Editing a minibinder against an RNA 2',3'-cyclic phosphodiesterase

A phenylalanine on a beta strand offers its aromatic ring to any binder that approaches this site. With it come leucines and a tyrosine, a helix bearing a lysine, and a loop rich in positive charge. Together they form a patch on our target, the RNA 2',3'-cyclic phosphodiesterase of Candidatus Amesbacteria.

The target sequence is: MKHRLFIAITPPQSFKVRVSALQLDLDNLGLPVRWEEPEKLNLTLSFLARVSDEQMSHINALLRRVSSRTTPLEISPLFLETLYQKHEPSLIYLGLAGDITALKGLYSQLYRELTEMGFPQRKRFLPHITVGRLKKADPALTKKFLDRLDGYQFSPPDAFTVNSLDLYRSLISRAGSTYQLVNRFPL

The starting design, a minibinder of 86 residues, is: DIDEFIDAFDKILSKVDKVEVTPEERKLAKKINRALLKYDHGDSDDLKKDFESILKTLDNMDLSKGKISPKDYKEIRDTLKKLLKQ

Predicted complex (target, then binder):
């Protein structure tokens, strides 16, 4: 059997509650947005396609080693922004500050070992947390939303501590994807 | 190159969790992060213009009011100028 996995940082419940309140505020700006469910508010480090059971064992061993060498990290949400693809707004995300150099050092360890195992990884890691995905809409409505978003007085969620690395399985169905926690590796 | 610019930006982001930033500093961080995510997704459309806009913003900022040191901003400006000369 082949698994679709990803390695992520799972924010605490208090962060997810605050993001849900933010999403409600932004929803009142009028553009239909597909807001990320609380269970999908993750900081993703690595995607792992088509993982065999043997490779799963190696990935678990890797995550145990990396987590044992990593001290807890602080992540500080800093700003709210839109990402454009082909000149069209695509998603709304939280930009991050905090222990970014240490977080990227952690990513570099994962990158090196996962690529040696045959998993393609992105050379560059630019951390962010997606909170919503823009639906296709009338350009005038989209512009109105973006103008209102620019005027929105954003108050960042509180900083949170990264206390674990989490391995998730992504399960795909006609209704979309769902995430199943496979293992948690305390820092 | 781009990695040097990213490294300079990471240093700023690593200090921000301990420093209250001004609206101007927050706006700058948003511009930089947006351009870097665009680059990372392989979207090169207007990317040079995005970096030129960031440089203009840096040149016009009143750095005496910010919480992030002028030295850190100079490093990001210098790496960006280097990048734009390519």

The binder's second helix lies across that phenylalanine, target Phe79, while its first helix runs past target Arg124, Lys104 and Thr101. Each mutant carries one edit and is compared with the parent sequence, meaning the best design so far. All structures and outcomes here are computed predictions, plausible but untested by experiment.

What happens with Asp17Leu, which replaces a first-helix aspartate that only grazes target Ser76? The mutant comes out behind in the prediction. The leucine rests against target Ala97, but binder Leu13 loses its contact with that residue, and binder Asp10 stops packing against target Ile100 and Lys104. Despite gains elsewhere, the edit seems to disturb how the helix sits.

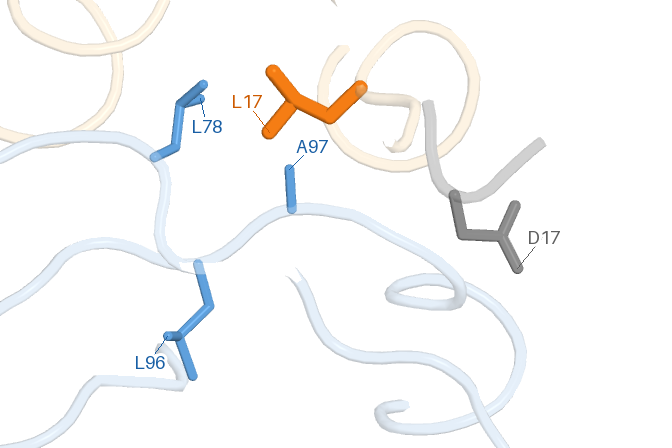
Asp17Leu near target Leu78, Leu96 and Ala97, with the old binder laid onto the new pose, the old side chain gray, the new one orange and target residues blue. Dashes in these pictures mark polar contacts in a single prediction; a bond that most other predictions lack is treated as absent in the text.

Binder Asp45, in a loop, brushes target His87, so how does Asp45Val fare? The prediction is essentially unchanged, and the parent sequence stays. Valine makes fuller contact with the histidine, which apparently counts for little.

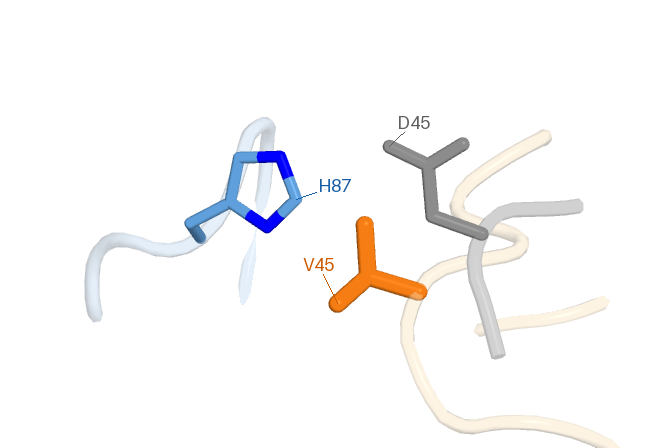
Asp45Val beside target His87.

Ser14, on the binder's first helix, hydrogen-bonds to the side chain and backbone of target Thr101. What does Ser14Arg do? It is computed to be strongly unfavorable. Those bonds vanish, the arginine hardly meets target Gly98, and binder Asp17 ends up near the like charge of target Glu74. A short hydroxyl side chain probably makes close-range bonds that a long arginine cannot reproduce.

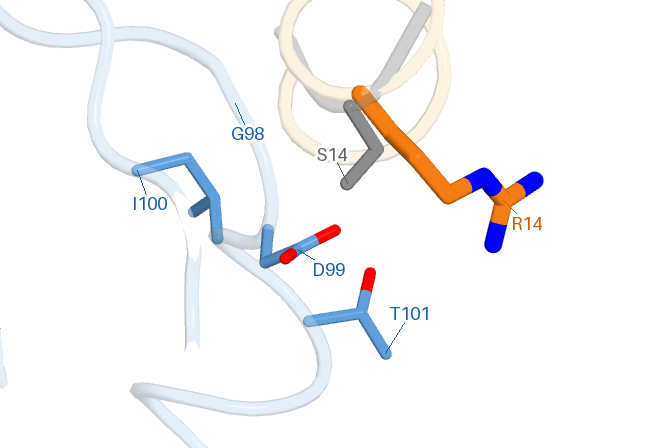
Ser14Arg with target Gly98, Asp99, Ile100 and Thr101.

And Ile6Lys, at a first-helix position in faint contact with target Lys104 and Arg124? This mutant underperforms in silico. The new lysine lies close to Arg124, so repulsion between positive charges is a likely cause. Binder Asp40 also switches its salt bridge from target Arg122 to Arg124 and leaves target Leu126.

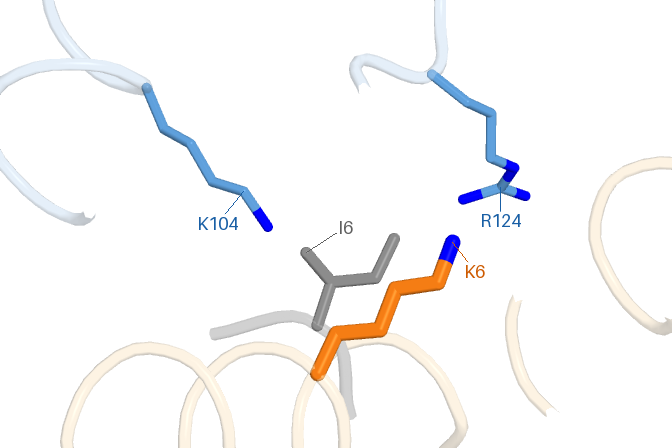
Ile6Lys with target Lys104 and Arg124.

Near the start of the same helix, binder Asp3 forms salt bridges with target Lys123 and Arg124. What follows from Asp3Leu? The mutant is predicted to bind much more weakly. Leucine finds no lasting contact with the target, which suggests that charge pairing helps hold this end of the helix against the basic loop.

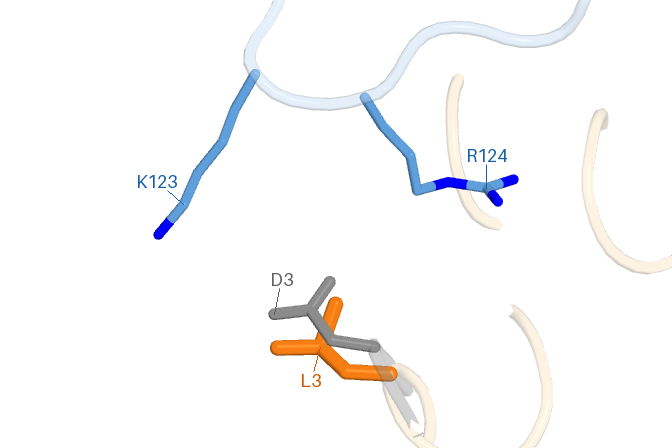
Asp3Leu with target Lys123 and Arg124.

On the second helix, binder Asn33 lies against target Phe79 and hydrogen-bonds to target Tyr93. How does Asn33Trp compare? The edit is computed to be unfavorable. Tryptophan touches target Phe79, Tyr93, Gly95 and Pro127, but the bond to Tyr93 goes, as does the one from binder Lys30 to the backbone of target Leu80. The double ring may be too bulky to settle well here.

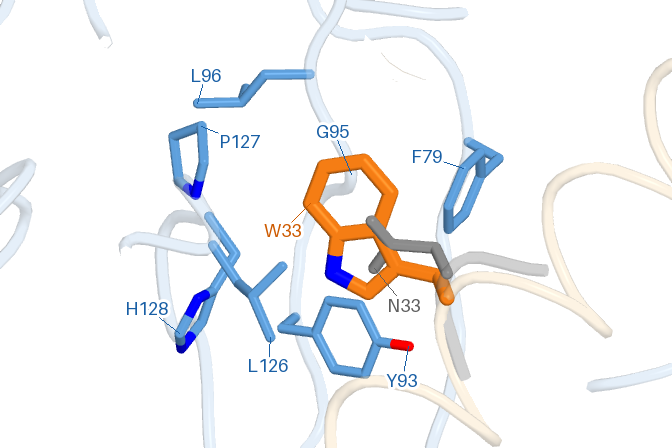
Asn33Trp among target Phe79, Tyr93, Gly95, Pro127 and their neighbors.

Back at binder Ile6, with its light touch on target Lys104 and Arg124, what should we expect of Ile6Gln? It comes out level in the prediction and is not kept. Glutamine lies along Arg124 and hydrogen-bonds to it and to the backbone of target Phe125. Perhaps these bonds only repay the cost of taking polar groups out of water.

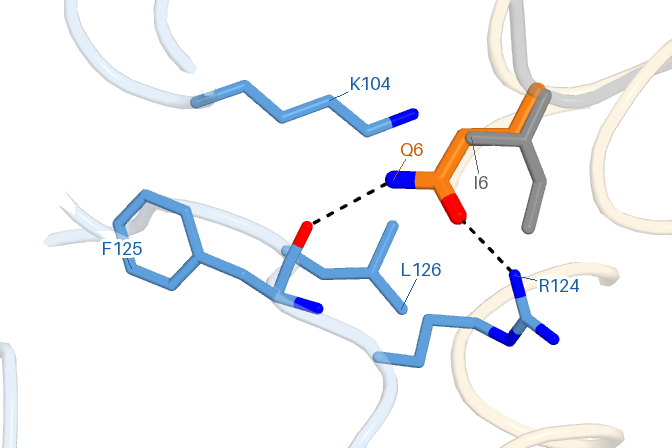
Ile6Gln with target Lys104, Arg124, Phe125 and Leu126.

Arg26, on the binder's second helix, hydrogen-bonds to the backbone of target Leu78 and leans on Phe79. Where does Arg26Met leave us? In silico it performs about the same, so arginine stays. Methionine packs against both target residues, while the backbone bonds made by binder Arg26 and Lys30 are lost. Nonpolar contact seems to make up the difference.

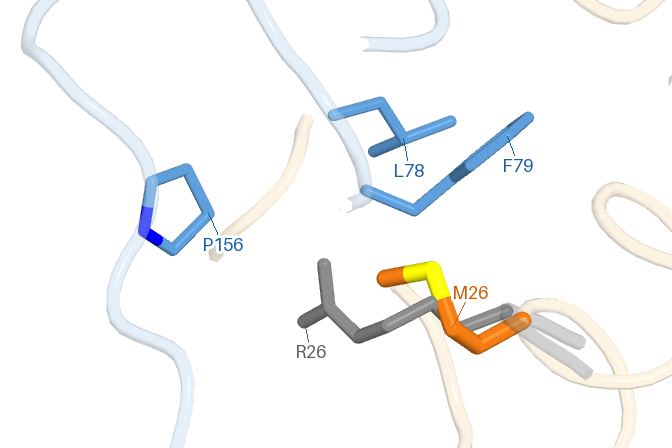
Arg26Met with target Leu78, Phe79 and Pro156.

Leu13, on the binder's first helix, nestles against target Ala97 and Ile100, and its backbone bonds to that of target Gly98. What is the effect of Leu13Arg? Weaker binding is predicted. Arginine keeps those contacts and adds a bond to the backbone of target Leu96, but its charge approaches target Lys104. Repulsion, and the cost of placing a charge among nonpolar groups, probably outweigh the extra bond.

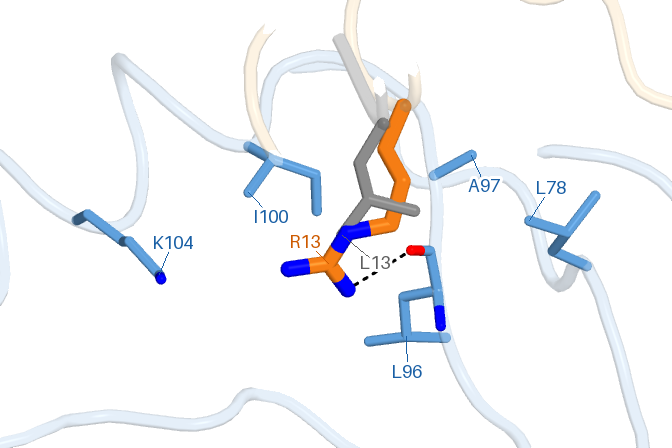
Leu13Arg with target Leu96, Ala97, Ile100 and Lys104.

A turn away, binder Asp10 sits against target Ile100 and Lys104 and forms a salt bridge with the lysine. What about Asp10Ala? The mutant comes out ahead in the prediction and becomes the parent sequence. Alanine still touches Lys104, and binder Asp7 takes over the salt bridge. Binder Ile6 reaches target Leu126 and binder Ser14 bonds to the backbone of target Gly98, although binder Lys30 loses its hold on target Leu80 and Glu81. A smaller side chain plausibly lets the helix seat better while a neighbor supplies the charge.

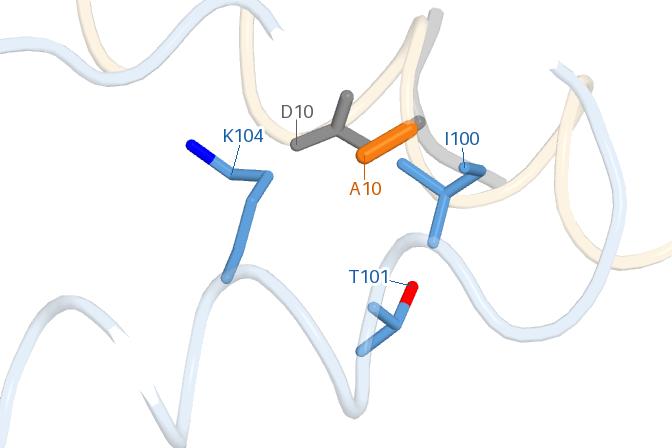
Asp10Ala with target Ile100, Thr101 and Lys104.

In this parent sequence, Arg34 on the second helix pairs with the charge of target Glu81 and rests on target Tyr84. Does Arg34Lys matter? The computed effect is neutral, and the edit is dropped. Lysine packs against Glu81 without the salt bridge, and contacts with target Tyr84, His87 and Ala97 fade. The design apparently depends little on these particular interactions.

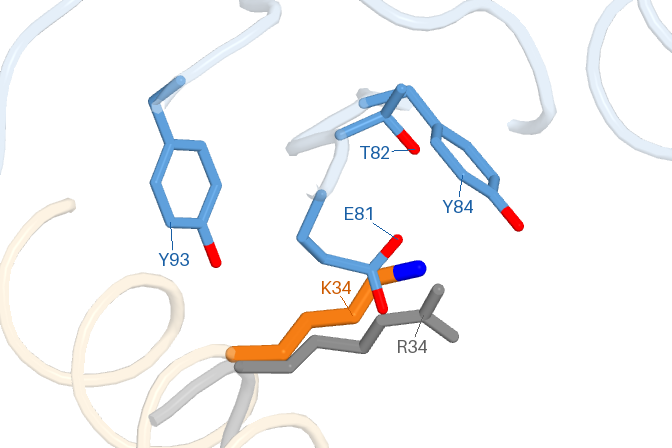
Arg34Lys with target Glu81, Thr82, Tyr84 and Tyr93.

What if binder Leu13, still against target Ala97 and Ile100 and bonded to Gly98, takes the edit Leu13Trp? The mutant underperforms badly in silico. No reliable bound arrangement emerges, so there are no new contacts to interpret. One possibility is that the large ring cannot fit where the two backbones come so close.

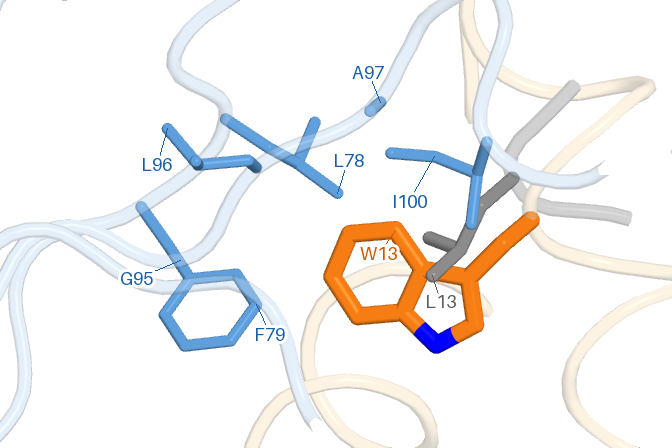
Leu13Trp with target Leu78, Phe79, Ala97, Ile100 and nearby residues.

Binder Ala10 touches target Lys104, so how might Ala10Arg turn out? It falls far behind in the prediction, and the binder's placement is too uncertain to describe. A long, positive side chain beside Lys104 could both crowd and repel it. Crowding would also fit the predicted preference for alanine over aspartate.

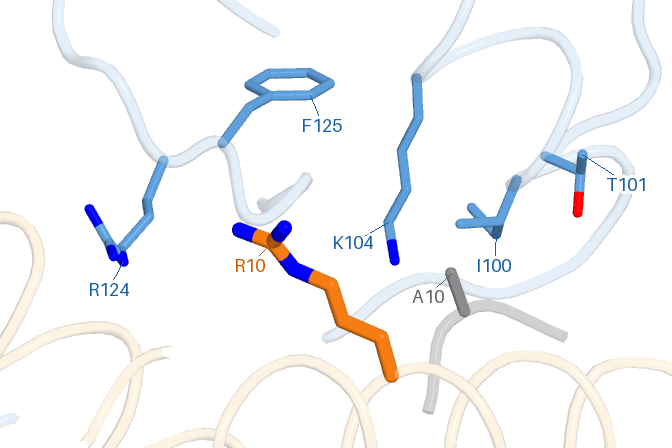
Ala10Arg with target Ile100, Thr101, Lys104 and Arg124.

Ala29, on the binder's second helix, meets target Phe79. What comes of Ala29Met? The mutant is predicted to bind about as tightly as the parent sequence, which stands. Methionine meets the same ring and finds no other partner, so the extra length seems tolerated but unused.

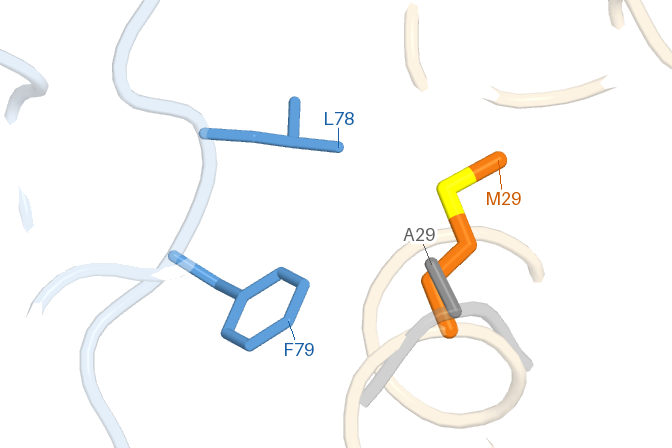
Ala29Met with target Leu78 and Phe79.

Farther along that helix, binder Tyr39 lies against target Arg124. What does removing its hydroxyl through Tyr39Phe do? It makes no appreciable difference in silico, and tyrosine is retained. Phenylalanine keeps the contact, suggesting that the ring is the part that provides it.

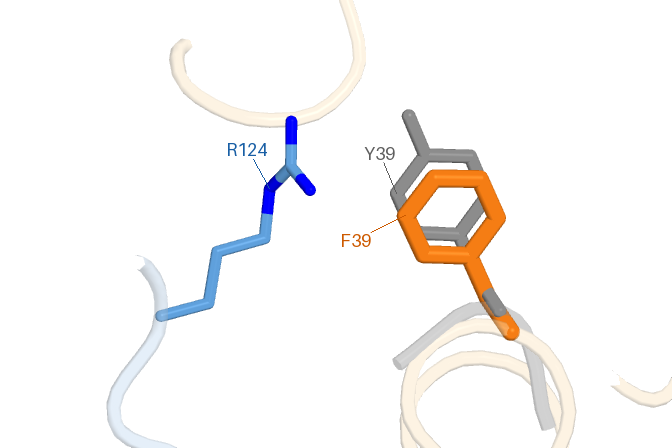
Tyr39Phe beside target Arg124.

How does Asp3Trp fare in place of the binder's salt bridges from Asp3 to target Lys123 and Arg124? The edit is computed to be unfavorable. Tryptophan lies against both target residues but cannot pair with their charges. That packing may explain why the setback is milder than with leucine, though the parent sequences differ. Neither substitute matches aspartate.

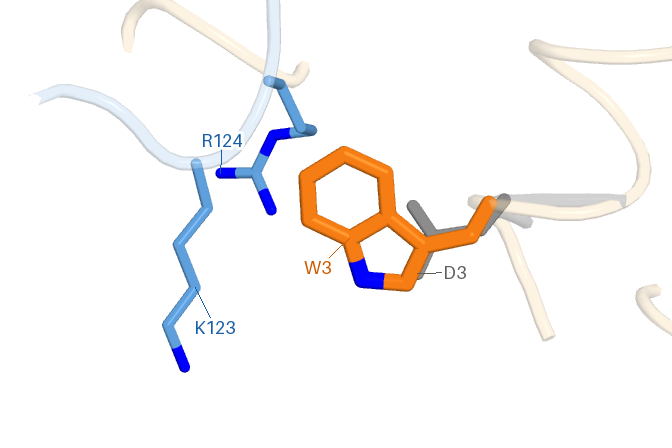
Asp3Trp with target Lys123 and Arg124.

Binder Asn33 still touches target Phe79 and hydrogen-bonds to Tyr93. What happens with Asn33Phe? This mutant is predicted to bind more tightly and becomes the parent sequence. The ring contacts target Phe79, Tyr93, Leu126, Pro127 and His128. Binder Lys30 regains its bond to the backbone of target Leu80 and binder Asp45 pairs with target Lys86, while some contacts elsewhere lapse. A single ring probably fills this largely aromatic and nonpolar hollow well enough to repay the lost bond to Tyr93. The larger tryptophan may overfill it, although that edit was made without Asp10Ala.

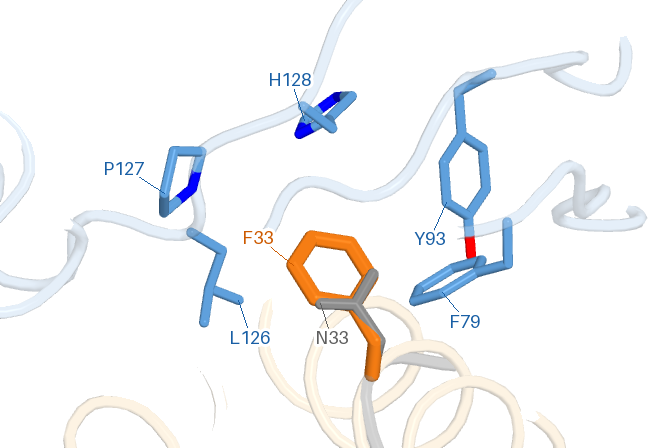
Asn33Phe among target Phe79, Tyr93, Leu126, Pro127 and His128.

Binder Ile6 now packs against target Arg124 and Leu126. What does moving its branch point through Ile6Leu change? The mutant comes out behind in the prediction and is set aside. Leucine keeps Arg124 but loses Leu126, as does binder Asp40, and binder Phe33 shifts from target Pro127 to Gly95. Shape seems to matter here, since leucine is about as nonpolar as isoleucine, and the earlier glutamine may have held level through its hydrogen bonds.

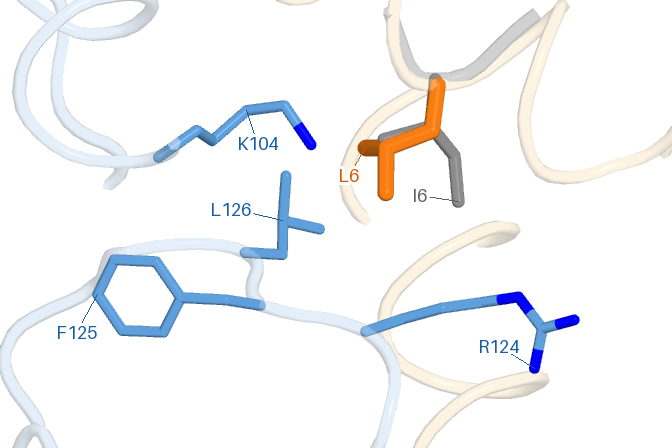
Ile6Leu with target Lys104, Arg124, Phe125 and Leu126.

The best design overall carries Asp10Ala and Asn33Phe. It far outperforms the starting design in silico, and its interface is modelled with confidence.

Its sequence is: DIDEFIDAFAKILSKVDKVEVTPEERKLAKKIFRALLKYDHGDSDDLKKDFESILKTLDNMDLSKGKISPKDYKEIRDTLKKLLKQ

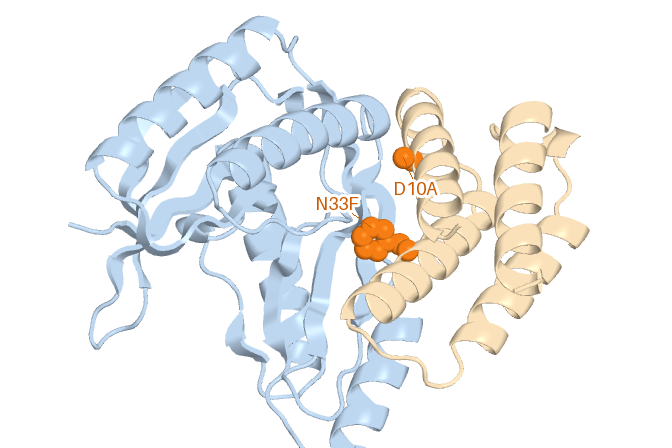
The whole final complex, with the target pale blue, the binder pale orange and the side chains from Asp10Ala and Asn33Phe as orange spheres.

So what does this target want from a binder? On the second helix, the predictions favor phenylalanine at position 33, set among target Phe79, Tyr93 and the loop from Leu126 to His128. Binder Leu36 and Leu37 extend that nonpolar surface and Asp40 pairs with target Arg122, though no edit tests them. Binder positions 26, 29, 34, 39 and 45 accept the substitutes tried without predicted gain.

On the first helix, the predictions favor aspartate at position 3 facing the target's basic loop, isoleucine at 6, where glutamine also appears tolerable, and a small alanine at 10, with binder Asp7 pairing with target Lys104. They also favor leucine at 13 against target Ile100 and serine at 14 bonding to target Thr101. They disfavor positive side chains at binder positions 6, 10, 13 and 14, tryptophan at 13 or 33, leucine at 6, and nonpolar replacements for the aspartates at 3 and 17.